Side-chain replacements in a nanobody against a prolyl isomerase

A tryptophan, the largest of the amino acids, lies in a helix at the site considered here, with phenylalanines and tyrosines in the accompanying strands and loops. The target is a peptidyl-prolyl cis-trans isomerase from Lutibacter sp. HS1-25, possibly a single domain of it, and the binder is a nanobody.

Target sequence: MPPSLGFGFYDRNNVPAGSVLIFDIKILKISTPEDEILAYLAENELEAQKSETGLYYIINKQGEGAVPTANSNVTVAYKGYFTNGTVFDQSDNGISFNLSQVIKGWQEGITYFNEGGEGILLIPPYLGYGYTDRLGIPAGSVLIFEIKLVKINN

Starting nanobody: QVQLVESGGGSVQAGGSLRLSCAASGVTLSDYANGWFRQAPGKQREFVAAIMPSPSIIYYADSVKGRFTITRDNAKNTMYLQMDSLKPEDTAVYYCNARLPFRVTEEGNYWGQGTQVTVSS

In silico complex, binder last:
Amino acid sequence: MPPSLGFGFYDRNNVPAGSVLIFDIKILKISTPEDEILAYLAENELEAQKSETGLYYIINKQGEGAVPTANSNVTVAYKGYFTNGTVFDQSDNGISFNLSQVIKGWQEGITYFNEGGEGILLIPPYLGYGYTDRLGIPAGSVLIFEIKLVKINN
Amino acid sequence: QVQLVESGGGSVQAGGSLRLSCAASGVTLSDYANGWFRQAPGKQREFVAAIMPSPSIIYYADSVKGRFTITRDNAKNTMYLQMDSLKPEDTAVYYCNARLPFRVTEEGNYWGQGTQVTVSS
């Protein structure tokens, strides 16, 4: 930052008028959720597809058979964590639910897999829990899920 | 029908202990995020503790860390809250909760009726 943004041209304690001031100013980068996702992908040497909603996803195993719709009842095994690696939720054997009842990133992202498919969803906050603190999930969190679509129940 | 039934509330002196239980029927607790919440008169309901479907993932409110311990017994389909070193500020109705992870609707969000905890100075 130039000195004129700090003190202007007025005399303050121990600083004569007209002095050149050196500030150790660190400009905090304004990071978007997309920037955070892209940084995570780069750090882990991953390539993801991006949907029109802004969901990032990786298909490790497409699976076979049926594809769920946004209203399907499914069983999904998952591990949910933040970009720093902290796990906030996990179910190794899977939990059954209607896709209509869950965050938008899952409603969309699970539909990209056939039954038995596996991959990673990288979800910006507006497709996740949004910008309000939730139990164990800070406001504005990017969510990363390793998922397995174990079964389409209907 | 899904039912969550709290028990174990009561009156104790400050520094004492109580153990709350939440017995579930009509739902398997280990498929849900399970929580304890409390509400003092005239105040908003506040979070106390939670245990996720993976039992190694546990959260506590800062005000109860180190004093309260949440556990779940999957065989009994029952969740517990061990409350130690109780303070008058812990006086409230305590509610258990079972909630589907990642949900945005009220479906799959179940509450008990509550149990009173009173801590005297």

All structures and binding changes here are computed by a model, and none is measured. Nanobody positions are numbered sequentially, not by an antibody convention. Each design is built on, and compared with, the current lead. At first that is the starting nanobody, which the model cannot place reliably on the target.

The variant with R to S at position 103, in CDR3, shows far better predicted binding. The nanobody now has a defined placement, with its serine hydrogen bonding to the backbone of target Q101 and its main chain to target R134. A small polar side chain plausibly fits here more easily than a long, charged one. This design becomes the current lead.

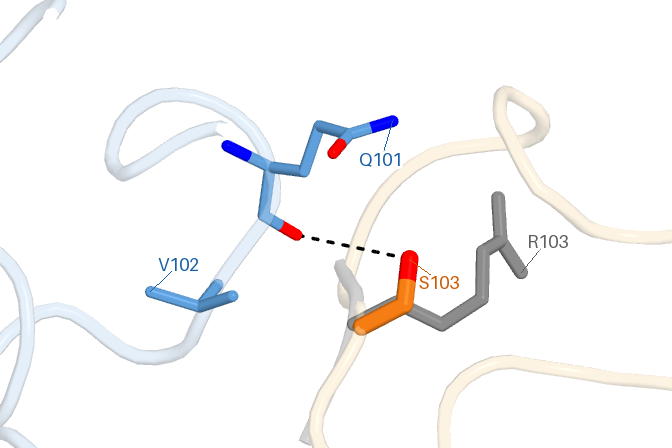
R to S at binder position 103 near target Q101 and V102, with the old side chain gray, the new one orange and target residues blue. These views use one predicted model apiece and draw its polar contacts as dashes; the text follows the consensus of the predictions, so the two can differ.

Next come D to N at position 31, in CDR1, and S to Q at position 103. The predicted hold on the target is looser. Residue 31 rests against target I95 either way, but the glutamine loses the serine's hydrogen bonds and only grazes target Q101 and V102. Its extra length is the likelier cause, and neither replacement is kept.

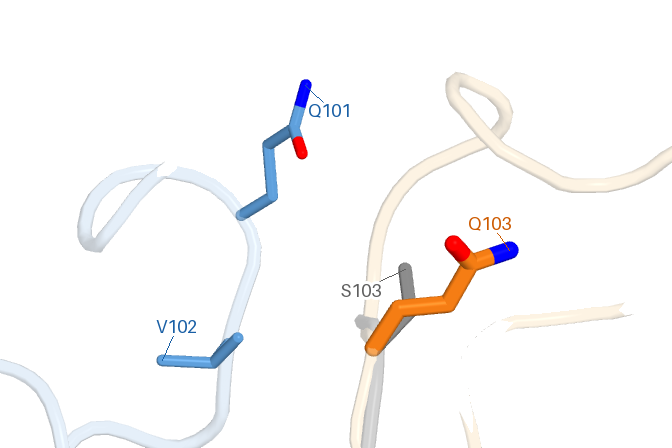
S to Q at binder position 103, with target Q101 and V102.

For V to I at position 104, the model reports essentially no change in binding. Both residues form a backbone hydrogen bond with target Q101 and lie against target V102 and I103. Binder F102 gains contact with target Y129, to no evident benefit, and valine stays.

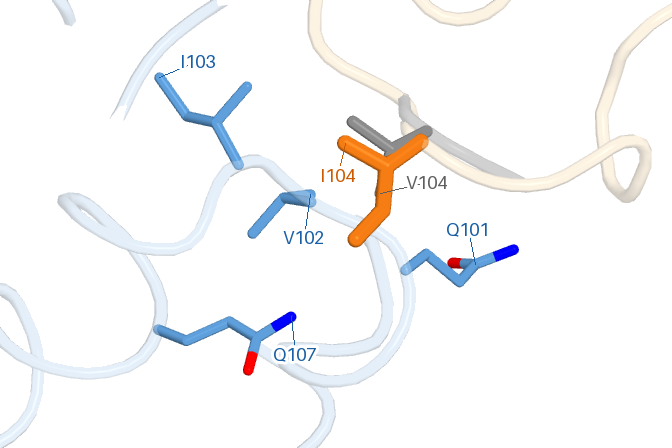
V to I at binder position 104, with target Q101, V102, I103 and Q107.

The design with M to K at position 52, I to T at position 57 and F to I at position 102 shows far poorer predicted binding. It has no reliable placement. In the current lead, CDR2 residues M52 and I57 touch target D89, and I57 also meets F88. Binder F102 nestles among target Y78, I95, F97, V102 and W106. Both patches lose hydrophobic bulk, so the cause could lie in either.

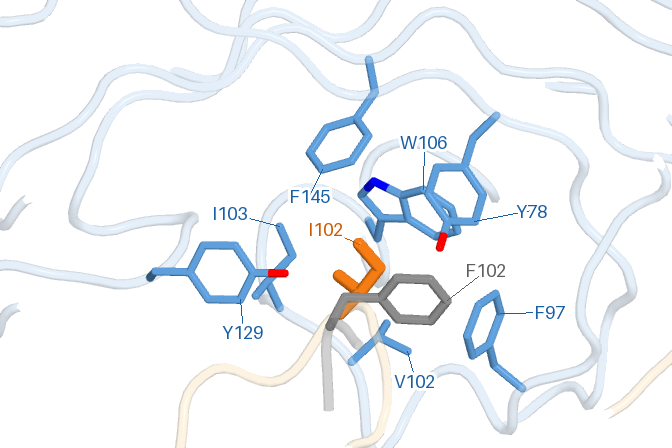
F to I at binder position 102, with target Y78, F97, V102, I103, W106, Y129 and F145.

With I to L at position 57, F to Y at position 102 and S to D at position 103, the modelled hold is much looser. The complex again becomes uncertain. Tyrosine would bring a hydroxyl into a largely hydrophobic pocket, aspartate adds charge where serine bonds to the target backbone, and leucine reshapes the contact with target F88. Their effects cannot be separated.

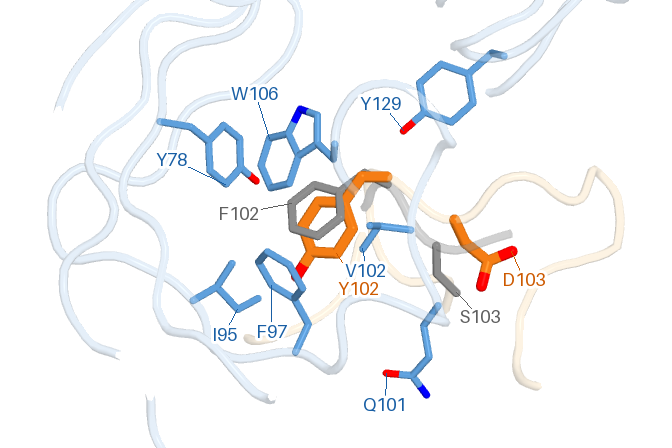
F to Y at binder position 102 and S to D at 103, with target Y78, I95, F97, Q101, V102, W106 and Y129.

For D to F at position 31, S to R at position 54 and F to M at position 102, the prediction is a large decrease in binding. No dependable arrangement emerges. Binder S54 normally lies against target Q90, joined backbone to backbone, where arginine may be too bulky. A ring beside target I95 or a flexible methionine in the pocket could also be responsible.

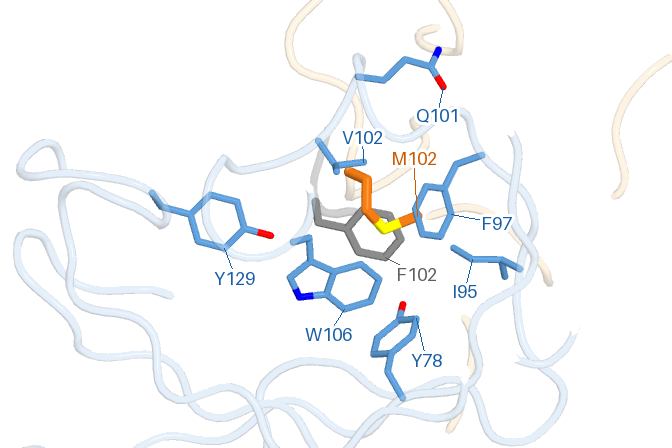
F to M at binder position 102, laid onto the earlier design's pose, with target Y78, I95, F97, Q101, V102, W106 and Y129.

The variant with P to L at position 101 and F to Y at position 102 shows much poorer predicted binding. The model cannot settle on a complex. In the current lead, the proline touches target D89 and I95, and its backbone bonds to target Y129. Tyrosine at 102 has now twice accompanied a lost placement, which casts suspicion on its hydroxyl without isolating it.

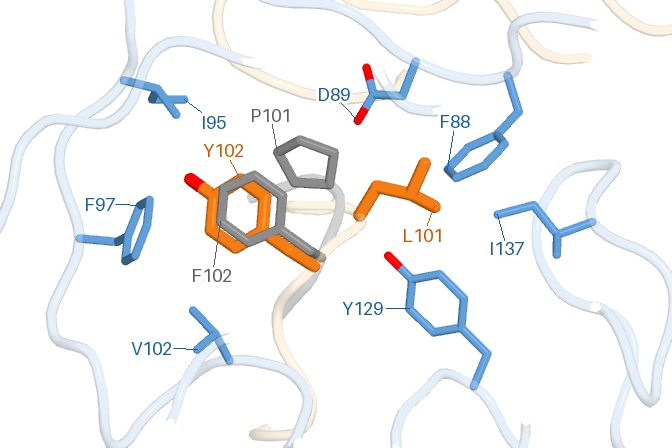
F to Y at binder position 102 and P to L at 101, with target F88, D89, I95, F97, V102, Y129 and I137.

Take Y to V at position 59 together with L to V at position 100. The computed hold is far looser, with no trustworthy placement. Binder Y59, in CDR2, hydrogen bonds to the backbone of target F88 and covers target L135 and G136, while binder L100 meets target F97. Valine shortens both side chains and cannot supply the tyrosine's hydrogen bond.

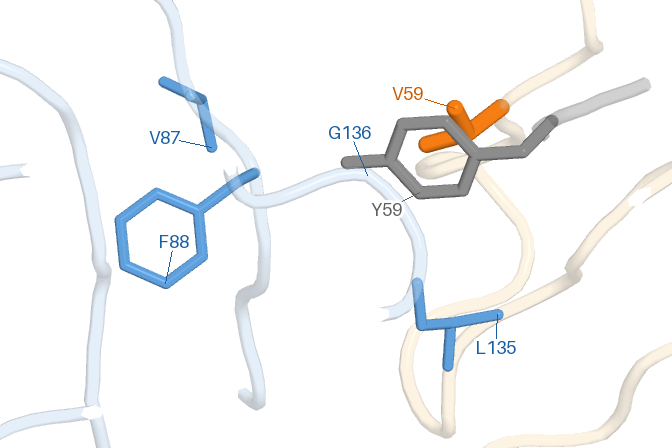
Y to V at binder position 59, with target V87, F88, L135 and G136.

For A to G at position 50 and L to V at position 100, predicted binding is about unchanged. Glycine gives up the alanine's contact with target L135, and binder S103 loses its backbone bond to target R134, but valine still reaches target F97. Since valine is tolerated at 100 here, the previous loss probably comes from removing binder Y59. The current lead stands.

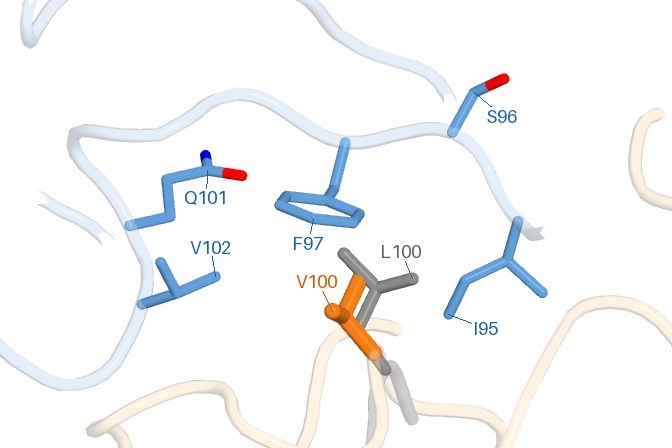
L to V at binder position 100, with target I95, S96, F97, Q101 and V102.

The design with P to T at position 53 and I to F at position 57 shows poorer predicted binding. Threonine forms hydrogen bonds with target Y78 and D89, which proline only brushes, and phenylalanine extends the contact at 57 to target V87 and Q90. However, binder P101 loses target D89, and binder F102 trades target F97 for F145. The gains in CDR2 may come at the price of shifting CDR3.

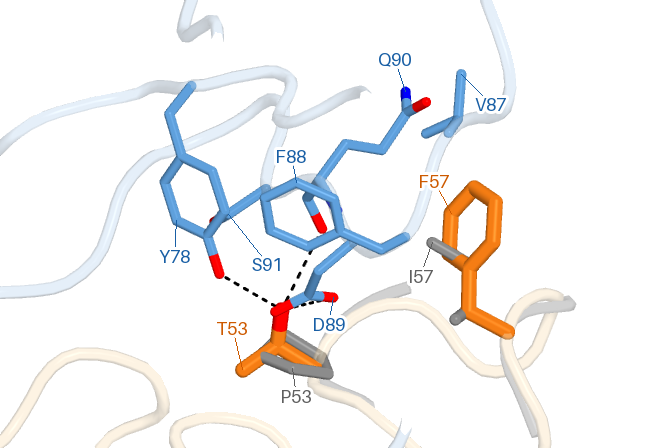
I to F at binder position 57 and P to T at 53, with target Y78, V87, F88, D89, Q90 and S91.

Now consider Y to H at position 59, L to A at position 100 and F to R at position 102. The predicted hold is much looser, and the placement is lost. Histidine has less reach toward the backbone of target F88, alanine offers little to target F97, and arginine would bury a charge in the pocket. Any of these could be costly.

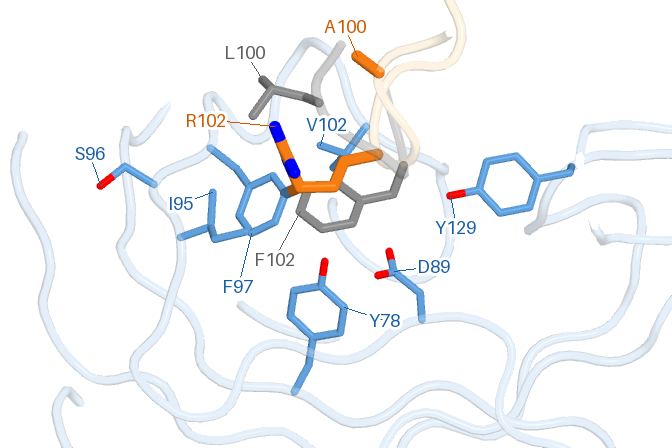
F to R at binder position 102 and L to A at 100, with target Y78, D89, I95, S96, F97, V102 and Y129.

For P to L at position 101 and F to L at position 102, the model predicts an increase in binding. Binder L102 keeps target Y78, F97 and W106, exchanges I95 and V102 for I103 and F145, and adds a backbone bond to target Y129. Binder L101 meets target F88 and D89 and gains a backbone bond to target R134, while binder T105 bonds to target Q101. Leucine may suit the pocket's shape better than a ring, though the credit is shared. This becomes the current lead.

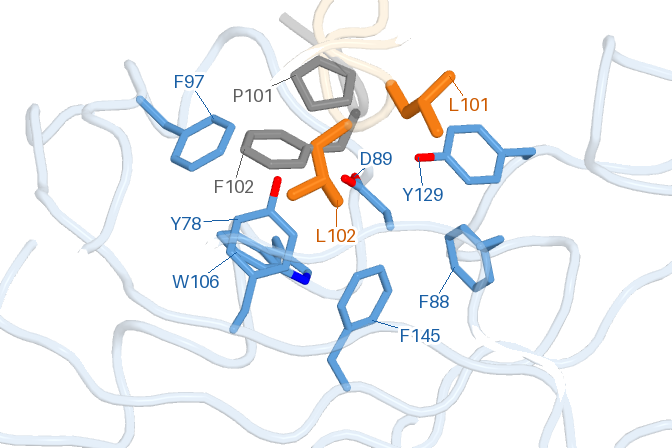
F to L at binder position 102 and P to L at 101, with target Y78, F88, D89, F97, W106, Y129 and F145.

The variant with P to V at position 53 and S to R at position 103 shows poorer predicted binding. Valine adds a backbone bond to target D89 and touches target S91 and I95. Arginine bonds to target Q101, but binder T105 and E107 lose their contacts with that residue, suggesting that the long side chain displaces them. Both replacements are dropped.

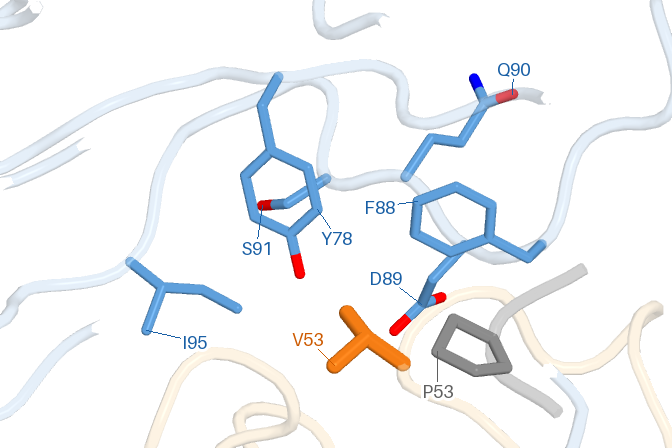
P to V at binder position 53, with target Y78, F88, D89, Q90, S91 and I95.

With V to I at position 104 and G to D at position 108, the modelled hold is tighter. Isoleucine keeps the valine's contacts, aspartate just reaches target Q101 where glycine has no lasting contact, and binder T105 loses its hydrogen bond. These contacts do not explain the gain. Isoleucine alone was neutral earlier, so the aspartate or the altered loop may matter. Both replacements join the current lead.

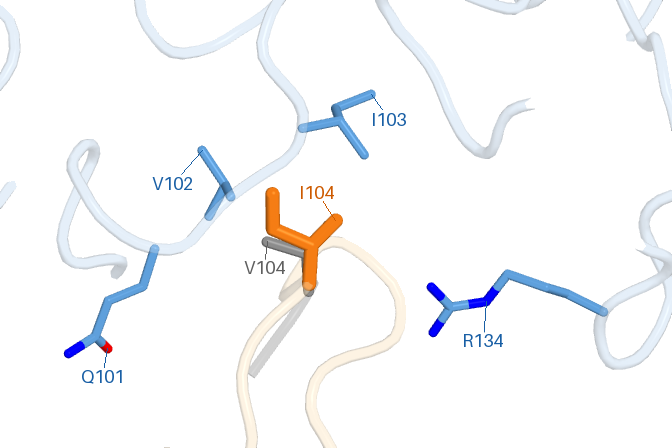
V to I at binder position 104, with target Q101, V102, I103 and R134.

For I to F at position 104, the prediction is a large decrease in binding. The ring retains the isoleucine's contacts and adds target Y129 and R134, so no lost contact at this position accounts for the result. It may crowd a space suited to a smaller, branched side chain. Isoleucine stays.

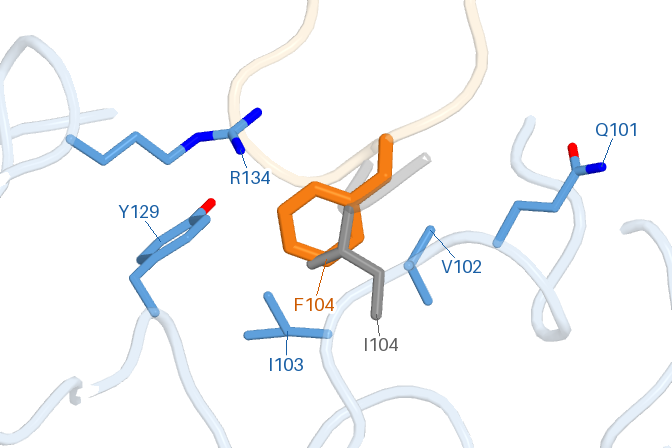
I to F at binder position 104, with target Q101, V102, I103, Y129 and R134.

The design with D to N at position 31, L to P at position 101 and E to D at position 106 shows better predicted binding. Asparagine sits more fully against target I95, perhaps more comfortably without a charge. Proline gives up the leucine's packing with target D89 and I137 and its backbone bond to Y129, leaving only light contacts. Residue 106 stays clear of the target, and binder S103 loses its bond to the backbone of target Q101. The source of the gain is unclear, but all the replacements are kept.

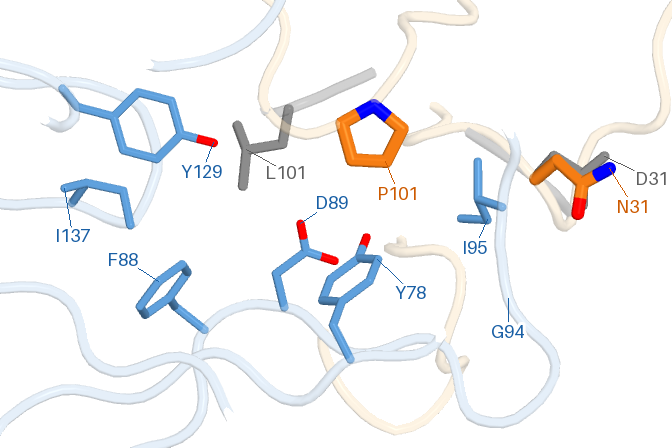
L to P at binder position 101 and D to N at 31, with target Y78, F88, D89, G94, I95, Y129 and I137.

That design is the best overall, with a confidently modelled interface and far better predicted binding than the start. It carries N31, L102, S103, I104, D106 and D108.

Final nanobody: QVQLVESGGGSVQAGGSLRLSCAASGVTLSNYANGWFRQAPGKQREFVAAIMPSPSIIYYADSVKGRFTITRDNAKNTMYLQMDSLKPEDTAVYYCNARLPLSITDEDNYWGQGTQVTVSS

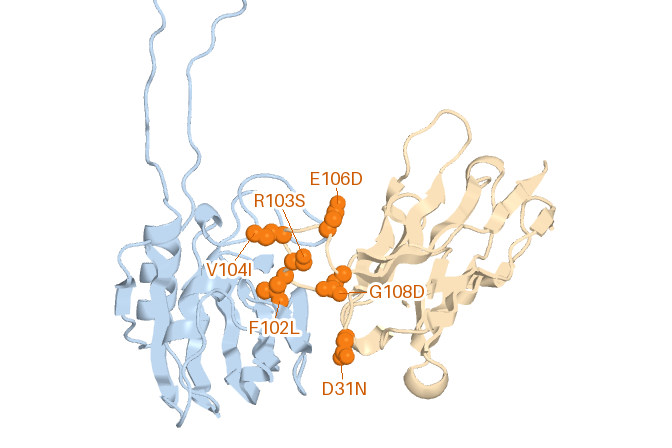
The final complex, with the target pale blue, the binder pale orange and side chains that differ from the start as orange spheres.

The predictions favor a hydrophobic anchor at binder position 102, filling the pocket of target Y78, F97, V102, I103, W106 and F145 while its backbone bonds to I103 and Y129. Leucine serves in the best design, and phenylalanine also fits. Designs with I, M, Y or R there lose their placement, though always alongside other replacements. Around this anchor, the model prefers a small serine at binder position 103 and accepts leucine or valine at 100. At 104 it favors isoleucine or valine, with a backbone bond to target Q101, which binder T105 and E107 also touch.

In CDR2, the predictions favor keeping Y59 against the backbone of target F88 and the L135 loop, with binder M52, P53, S54 and I57 along target F88 to Q90 and I95. They argue most clearly against a ring at binder position 104 and long side chains at 103, and more tentatively against removing P53 or Y59. On this target, extra contacts alone do not ensure tighter predicted binding.